# Mutating a nanobody against a Bacillota nucleotidyltransferase substrate binding protein

The target is a nucleotidyltransferase substrate binding protein from a Bacillota bacterium.

Target sequence: MDRLTERLQSAKRALTNLDEALTIEIPSALERDATIKRFELAFEAAWKAVKEYLWVHEGLDLASPKSVIRSCREIGLLSEEQTVTVLRMTDDRNLAVHTYNDALAEEIYSRIREHAILLNHWLKAIYRYF

Starting nanobody (numbered sequentially, not by an antibody scheme): EVQLVESGGGLVQPGGSLRLSCAASGFTFSDYSMAWFRQAPGKEREFVAESIGPDDIFYGASVVGRFTMSRDDSKNTVYLQMNSLRAEDTAVYYCAAQGKDSLSLLFAYWGQGTLVTVSS

Modelled complex:
Amino acid sequence: MDRLTERLQSAKRALTNLDEALTIEIPSALERDATIKRFELAFEAAWKAVKEYLWVHEGLDLASPKSVIRSCREIGLLSEEQTVTVLRMTDDRNLAVHTYNDALAEEIYSRIREHAILLNHWLKAIYRYF
Amino acid sequence: EVQLVESGGGLVQPGGSLRLSCAASGFTFSDYSMAWFRQAPGKEREFVAESIGPDDIFYGASVVGRFTMSRDDSKNTVYLQMNSLRAEDTAVYYCAAQGKDSLSLLFAYWGQGTLVTVSS
């Protein structure tokens, strides 16, 4: 199994785990914080899968999520509008990693379903159904 | 009963164009994301394009810049305009549907497919 396939499988598992957390209609603070953590993991797995795709198929060795996202715009995998939205998702991931505050956590949580949908679509652009 | 019916497949020479259609019924079309997939003989099924709404379309890396997806909610129909066709575009093309808010990578409903053959 090659590295790109492994990265895609890891991202798929992380999105599945996030989806399970998002089925909770009225989460407790513990469940909310777990959902935010699962979003962080899904985002990390997703951008690393796209990074590997760009290395294997475009010869691009990129070191950051935002550089990966911008390269996706340059080669046409994301529209300009989609790129802005994915960059915004990156900001929420960075806030989640570095901050614990109940008001901020609620704000981040309110966008996670939208983020999960976007991560799904971003991965589809490079995915082969197995 | 949900039905997705593809049409427009056929034989075309390299560099040519084809337009595929998929007529949908049995669900509220505006609540669904619509997609095209393809499967070449002996290969895994590959994502081609997805329309969440008329202006929100994602493309697979192998077809970006050559294929254009569109959606007509008044006719419950999606289209795939395929330009600059190559031999490697030869496949059975499938229409698929999924609720807009679904987080699954797997689509719930599938058509039976239409064959596109690109050969000189």

Nothing here is measured at the bench: the structures and all effects on binding are computed predictions.

## 1. E50N

Consider E50N, which is predicted to worsen binding. In the binder's CDR2, Glu50 rests against target His121, hydrogen-bonds to it and forms a salt bridge with target Lys124. With Asn50, no reliable binding pose emerges, perhaps because a short polar side chain covers this patch poorly. The starting design stays.

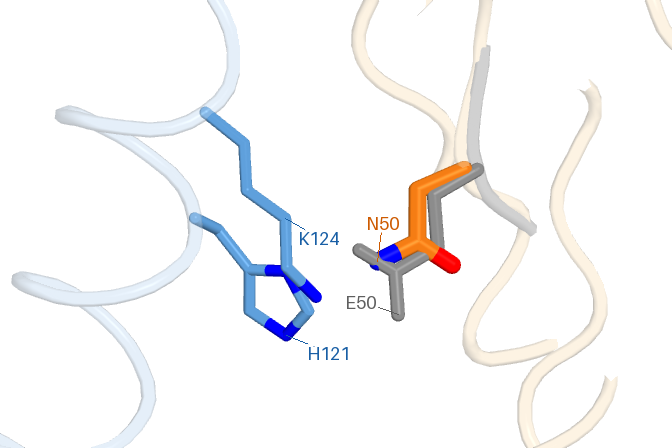
E50N overlaid on the earlier pose near target His121 and Lys124, with the old side chain gray, the new one orange and target residues blue. Here and below, any dashes link polar atoms that lie close in one sampled model; the description keeps to bonds found in a majority of the models.

## 2. F107Y

F107Y likely makes the nanobody a tighter binder than the best design so far, according to the prediction. Phe107 in CDR3 lies against target Lys124. Tyrosine keeps that contact and adds a hydrogen bond, and binder Gln98 gains one to the same lysine. The hydroxyl plausibly suits the lysine's charged tip while the ring covers its carbon chain. The mutation is kept.

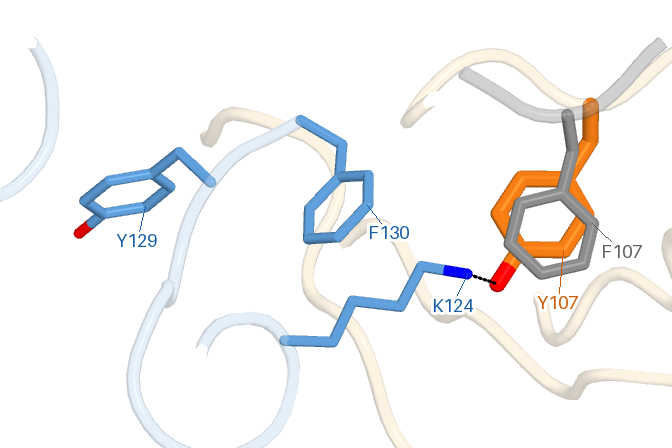
F107Y beside target Lys124, Tyr129 and Phe130.

## 3. L103V+L105W

The CDR3 pair L103V+L105W greatly strengthens predicted binding. Binder Leu105 touches target Lys12, Lys124 and Phe130. Trp105 also reaches target Leu123 and Tyr127 and hydrogen-bonds to Asn120. Binder Val103 keeps leucine's contacts with target Asp19, Ala116 and Ile117 but loses Leu22. Target Lys124 also loses its bond to binder Gln98 and its packing with binder Tyr107.

The broad indole ring looks like the source of the gain, though this mutant cannot separate the two mutations. Both carry forward.

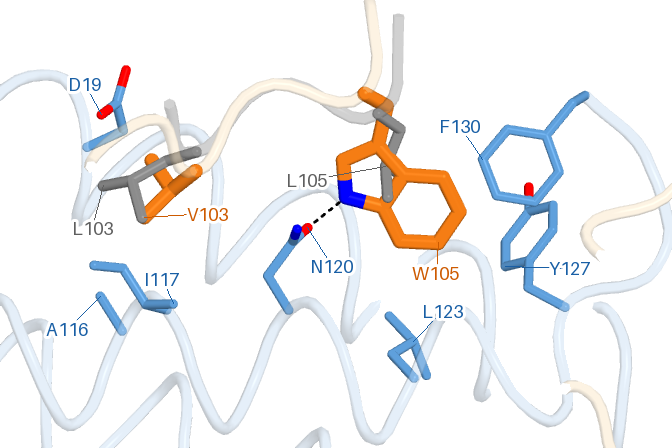
L103V+L105W among target Asp19, Ile117, Asn120, Leu123, Tyr127 and Phe130.

## 4. E50L+I52Y

Following E50L+I52Y, the nanobody is expected to bind more strongly. In CDR2, Leu50 still sits against target His121 but gives up glutamate's hydrogen bond and salt bridge. Binder Tyr52 spans target Ile117 and His121, where isoleucine reaches only the histidine. Target Asn120 now bonds to the backbone of binder Val103 and Ser104 instead of to Trp105, and binder Tyr107 loses its hydrogen bond.

So the salt bridge at position 50 is dispensable, at least alongside Tyr52, possibly because nonpolar packing compensates. Both mutations are kept.

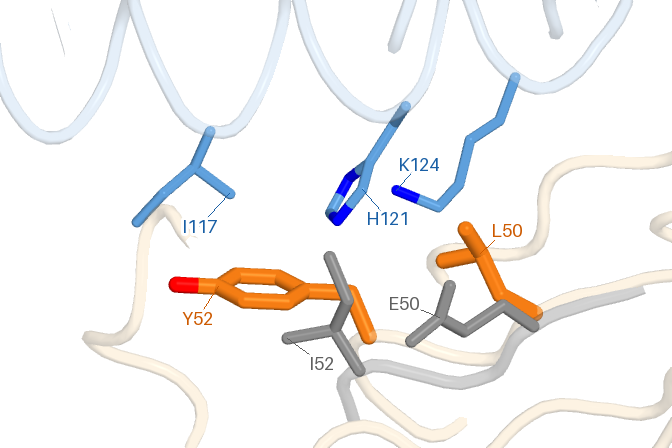
E50L+I52Y against target Ile117, His121 and Lys124.

## 5. V103A+S104E

Consider V103A+S104E, which sharply worsens computed binding. Binder Val103 touches target Asp19, and both CDR3 positions make backbone hydrogen bonds to target Asn120. The mutant cannot be placed with confidence. Alanine may offer too little surface, or glutamate may bring an unwelcome charge. Neither is kept.

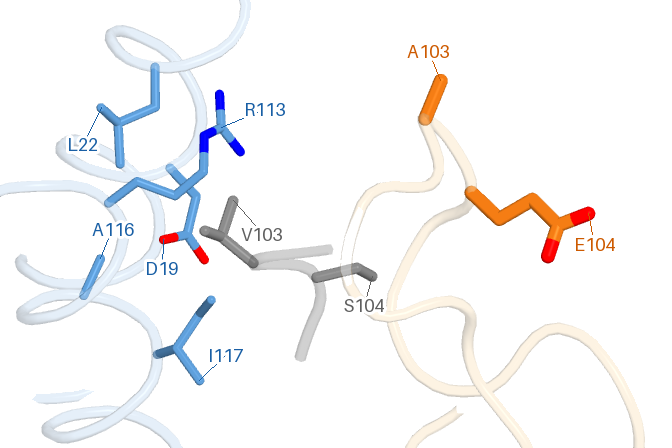
V103A+S104E overlaid on the earlier pose near target Asp19, Leu22, Arg113, Ala116 and Ile117.

## 6. D56S+D101T

D56S+D101T is predicted to make a far looser binder than the best design so far. Asp56 in CDR2 hydrogen-bonds to target Gln82, which serine only grazes. In CDR3, Thr101 retains aspartate's backbone bond to target Arg113. Elsewhere, binder Phe58 loses target Leu78, and binder Ser104 loses its bond to target Asn120. Weaker CDR2 anchoring is a reasonable guess, but either mutation could be responsible. Both are dropped.

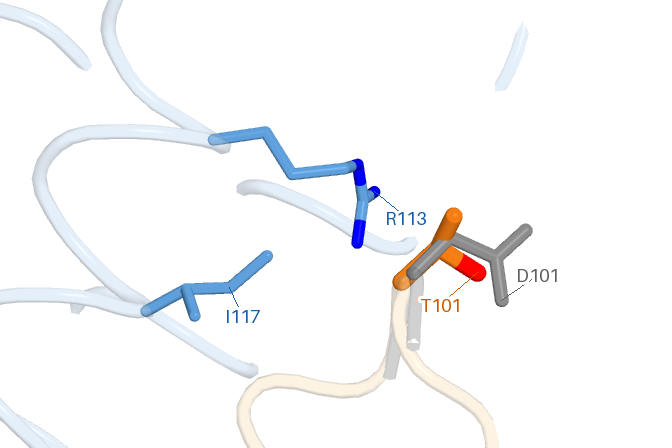
D101T near target Arg113 and Ile117.

## 7. F58L+Y59I

The CDR2 pair F58L+Y59I greatly weakens modelled binding. Binder Phe58 nestles among target Leu78, Gln82, Leu118 and His121, whereas its neighbor Tyr59 just brushes target Leu77 and Ala125. The mutant has no dependable pose. Loss of the well-packed phenyl ring is the likelier cause, though that is an inference. The pair is discarded.

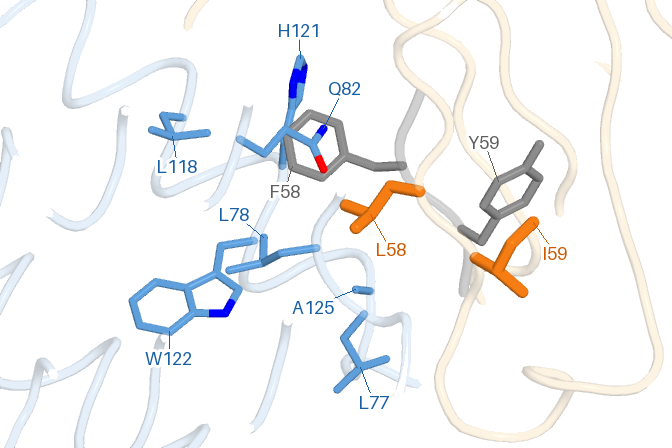
F58L+Y59I with target Leu77, Leu78, Gln82, Leu118, His121 and Ala125.

## 8. Y59N+V103L

Following Y59N+V103L, the nanobody is predicted to bind more strongly. Binder Asn59 makes the same glancing contacts as tyrosine. Binder Val103 by now packs only against target Asp19, and restoring leucine recovers target Ala116 and Ile117 while keeping the backbone bond to Asn120.

The framework contacts shift too. Binder Glu46 meets target Tyr129, and binder Phe47 gains a backbone bond to target Arg128, although binder Arg38 now brings a like charge near that arginine. Binder Arg45, Ser104 and Trp105 each lose a backbone bond. Leucine's longer reach may explain the gain, but Asn59 could contribute. Both carry forward.

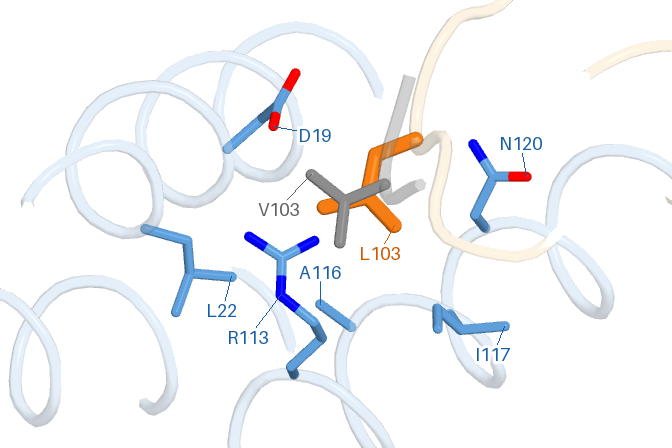
V103L among target Asp19, Leu22, Ala116, Ile117 and Asn120.

## 9. W105F

Consider W105F, which is expected to worsen binding severely. Binder Phe105 keeps target Lys12 and Lys124 and picks up Leu15, but loses tryptophan's contacts with Leu123, Tyr127 and Phe130. Binder Glu46, Phe58 and Ala61 also lose contacts, while Tyr107 gains one. This single mutation suggests that being aromatic is not enough, and that the site needs the indole's breadth. Trp105 stays.

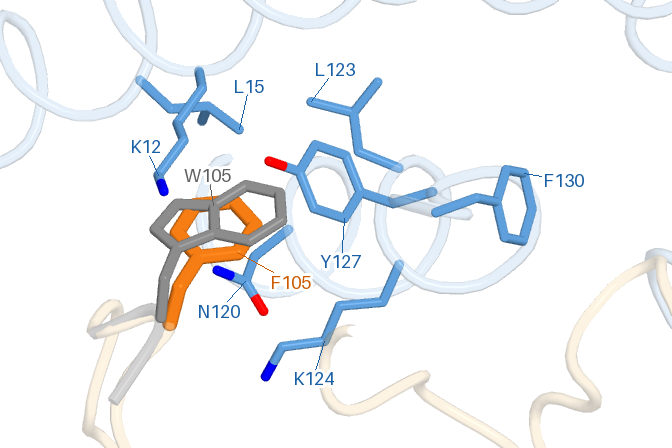
W105F among target Lys12, Leu15, Leu123, Lys124, Tyr127 and Phe130.

## 10. D56P+N59L

D56P+N59L likely makes a much looser binder than the best design so far, going by the prediction. Binder Asp56 bonds to target Gln82 and binder Asn59 is peripheral, but the mutant gives no trustworthy pose to compare. Proline's side chain cannot hydrogen-bond and may distort CDR2, while leucine's part is unclear. Neither is adopted.

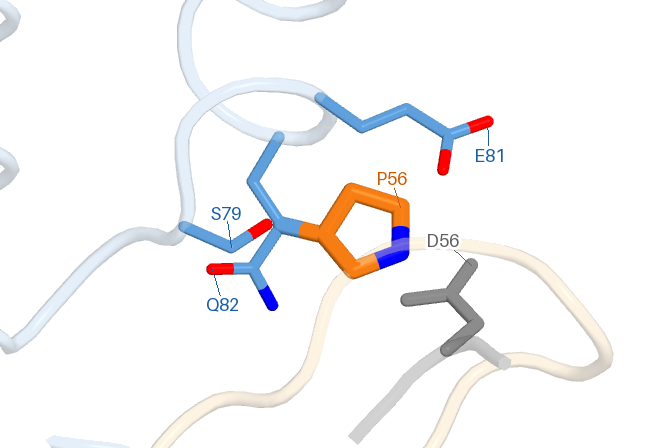
D56P near target Ser79, Glu81 and Gln82.

## 11. N59D+L103K

The charged pair N59D+L103K greatly weakens predicted binding. Binder Leu103 covers target Asp19, Ala116 and Ile117, while binder Asn59 skims target Leu77 and Ala125. No convincing pose is found for the mutant. Lysine could in principle pair with target Asp19, but both new charges would face largely nonpolar surface, where shedding water is probably costly. Both are rejected.

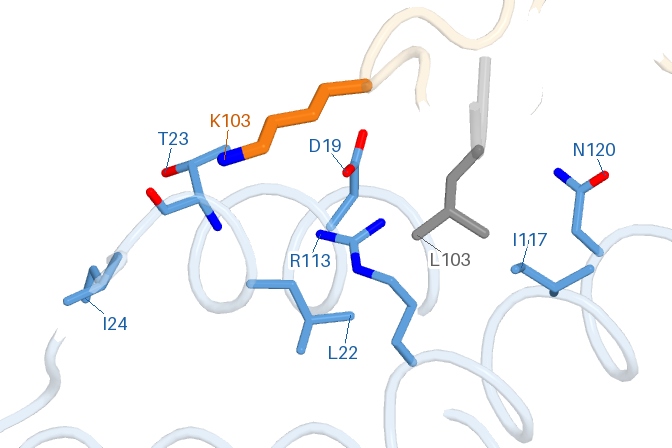
L103K overlaid on the earlier pose near target Asp19, Leu22, Arg113 and Ile117.

## 12. F58T+L103D

Following F58T+L103D, the nanobody is computed to bind far more weakly, and in a different pose. Binder Phe58 fills a site formed by target Leu78, Gln82, Leu118, His121 and Trp122. Threonine instead sits by target Asp91, Asn94 and Leu95, hydrogen-bonding to the first two. Binder Asp103 finds no consistent partner. Removing both hydrophobic anchors presumably undoes the original fit, and the mutant is set aside.

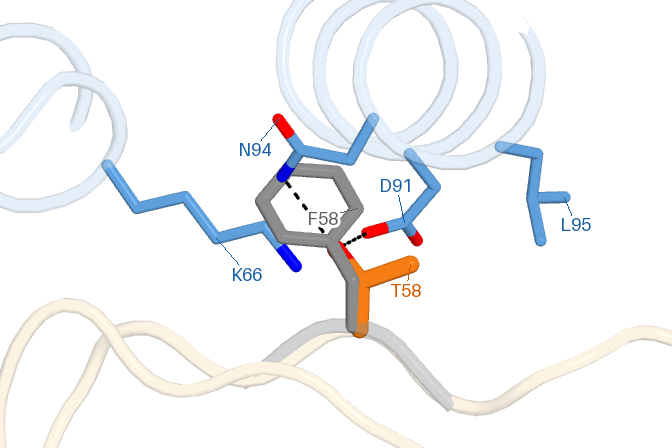
F58T with the old binder overlaid on the new pose, near target Lys66, Asp91, Asn94 and Leu95.

## 13. D56L+W105L

Consider D56L+W105L, which makes modelled binding much worse. The mutant's placement is uncertain, but binder Leu56 lacks the polar group to bond with target Gln82, and binder Leu105 is probably too small for tryptophan's site around target Leu123 and Tyr127. Neither carries forward.

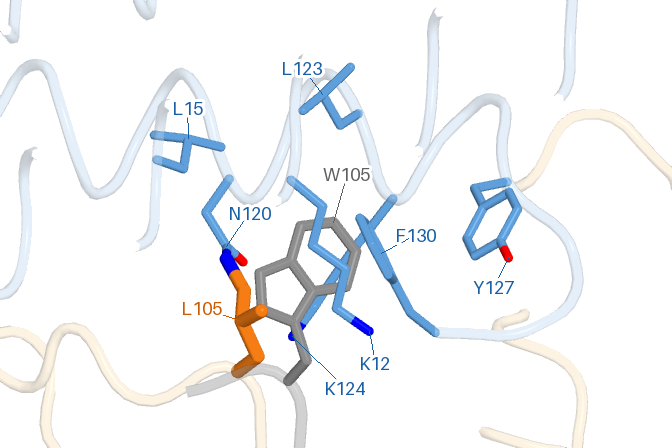
W105L among target Lys12, Leu123, Lys124, Tyr127 and Phe130.

## 14. F58Y+Y107F

F58Y+Y107F is expected to make a far looser binder than the best design so far. It adds a hydroxyl to binder Phe58 in its mostly nonpolar site and removes one from binder Tyr107, which at this stage again hydrogen-bonds to target Lys124. No reliable pose results. Crowding at 58 and a lost bond at 107 are both plausible, the latter agreeing with mutant 2. Both mutations are dropped.

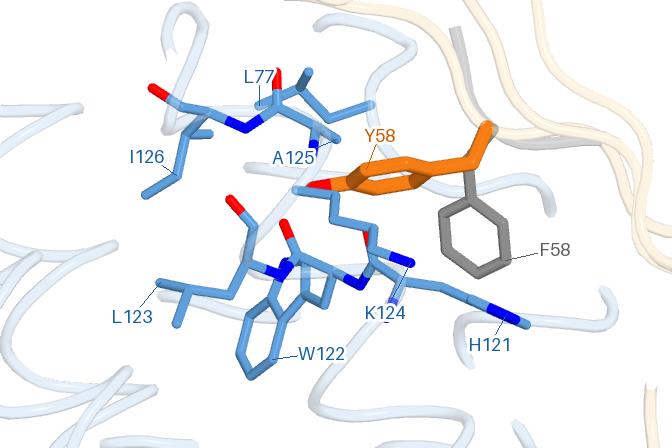
F58Y overlaid on the earlier pose near target Leu77, His121, Trp122 and Ala125.

## 15. S104D

The CDR3 mutation S104D greatly weakens computed binding. Binder Ser104 now bonds to target Lys124 through the backbone, which aspartate could also do, so the contacts do not explain why the mutant lacks a clear pose. Added charge or bulk may disturb the loop. Ser104 stays.

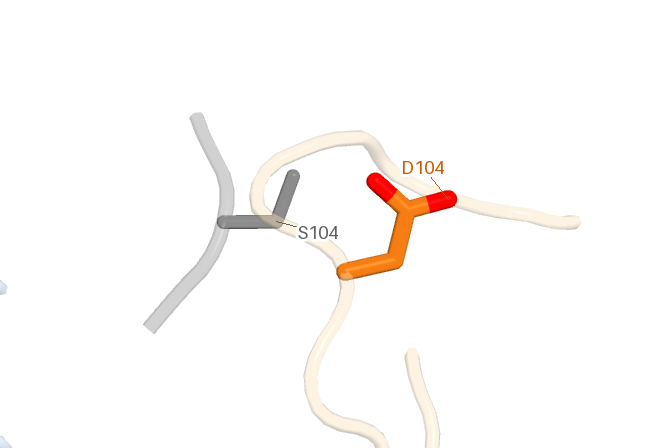
S104D overlaid on the earlier pose, with no target residue close enough to draw.

## 16. W105V

Following W105V, the nanobody is predicted to bind far more weakly. Binder Trp105 bridges target Lys12 and the stretch from Leu123 to Phe130. A short, branched valine presumably cannot span that surface, and the mutant has no credible pose. Tryptophan is retained.

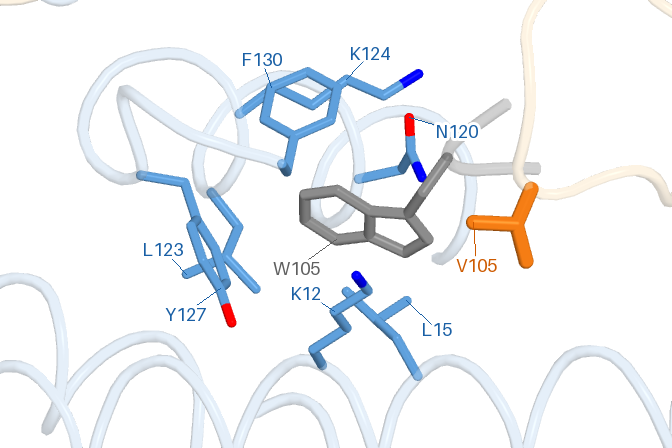
W105V overlaid on the earlier pose among target Lys12, Leu123, Tyr127 and Phe130.

## 17. S104Y+W105L

Consider S104Y+W105L, which sharply worsens predicted binding. Binder Ser104 and Trp105 both engage target Lys124, but their replacements cannot be placed reliably. A ring at 104 apparently does not make up for losing the indole next door, and may do harm itself. Neither is kept.

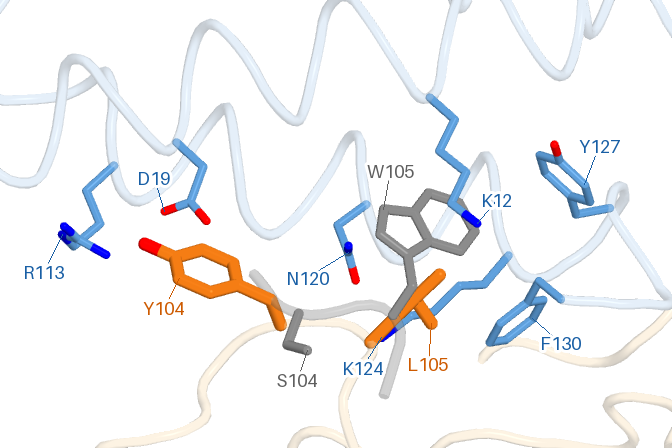
S104Y+W105L overlaid on the earlier pose near target Lys12, Asn120, Lys124, Tyr127 and Phe130.

## What this target wants from a binder

The best design overall is mutant 8, predicted to bind far better than the start. It carries E50L+I52Y+Y59N+L105W+F107Y, with position 103 back at leucine.

Final sequence: EVQLVESGGGLVQPGGSLRLSCAASGFTFSDYSMAWFRQAPGKEREFVALSYGPDDIFNGASVVGRFTMSRDDSKNTVYLQMNSLRAEDTAVYYCAAQGKDSLSWLYAYWGQGTLVTVSS

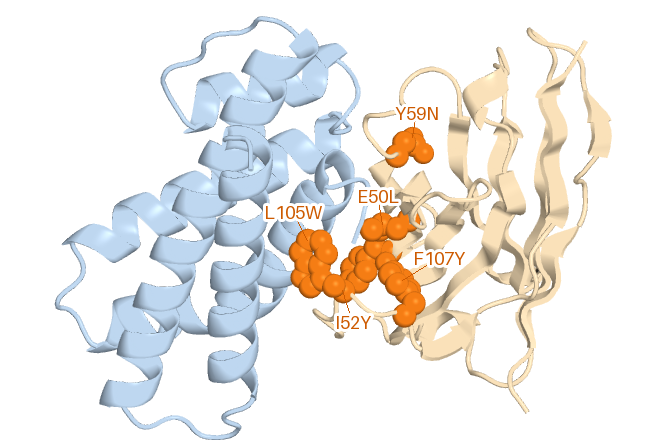
The final complex, with the target pale blue, the binder pale orange and side chains that differ from the start as orange spheres.

The predictions favor hydrophobic anchors along the target helix running from Arg113 to Tyr127. The clearest is binder Trp105, where phenylalanine or valine alone is very costly. Binder Phe58 and Leu103 also appear to carry the interface, with Leu50 and Tyr52 covering target His121, though the support for these comes from paired mutations.

Around the anchors, the predictions favor binder Tyr107 as a hydrogen-bond partner for target Lys124, serine at 104, and probably binder Asp56 facing target Gln82. Position 59 makes little contact, and its preference is unresolved. Framework residues Glu46, Phe47 and Ala61 hold the target's C-terminal end in the model but are never mutated.

Going by these predictions, avoid shrinking position 105, placing an acid at 104 or putting asparagine at 50. Be wary too of charge at 103 and of smaller or more polar side chains at 58.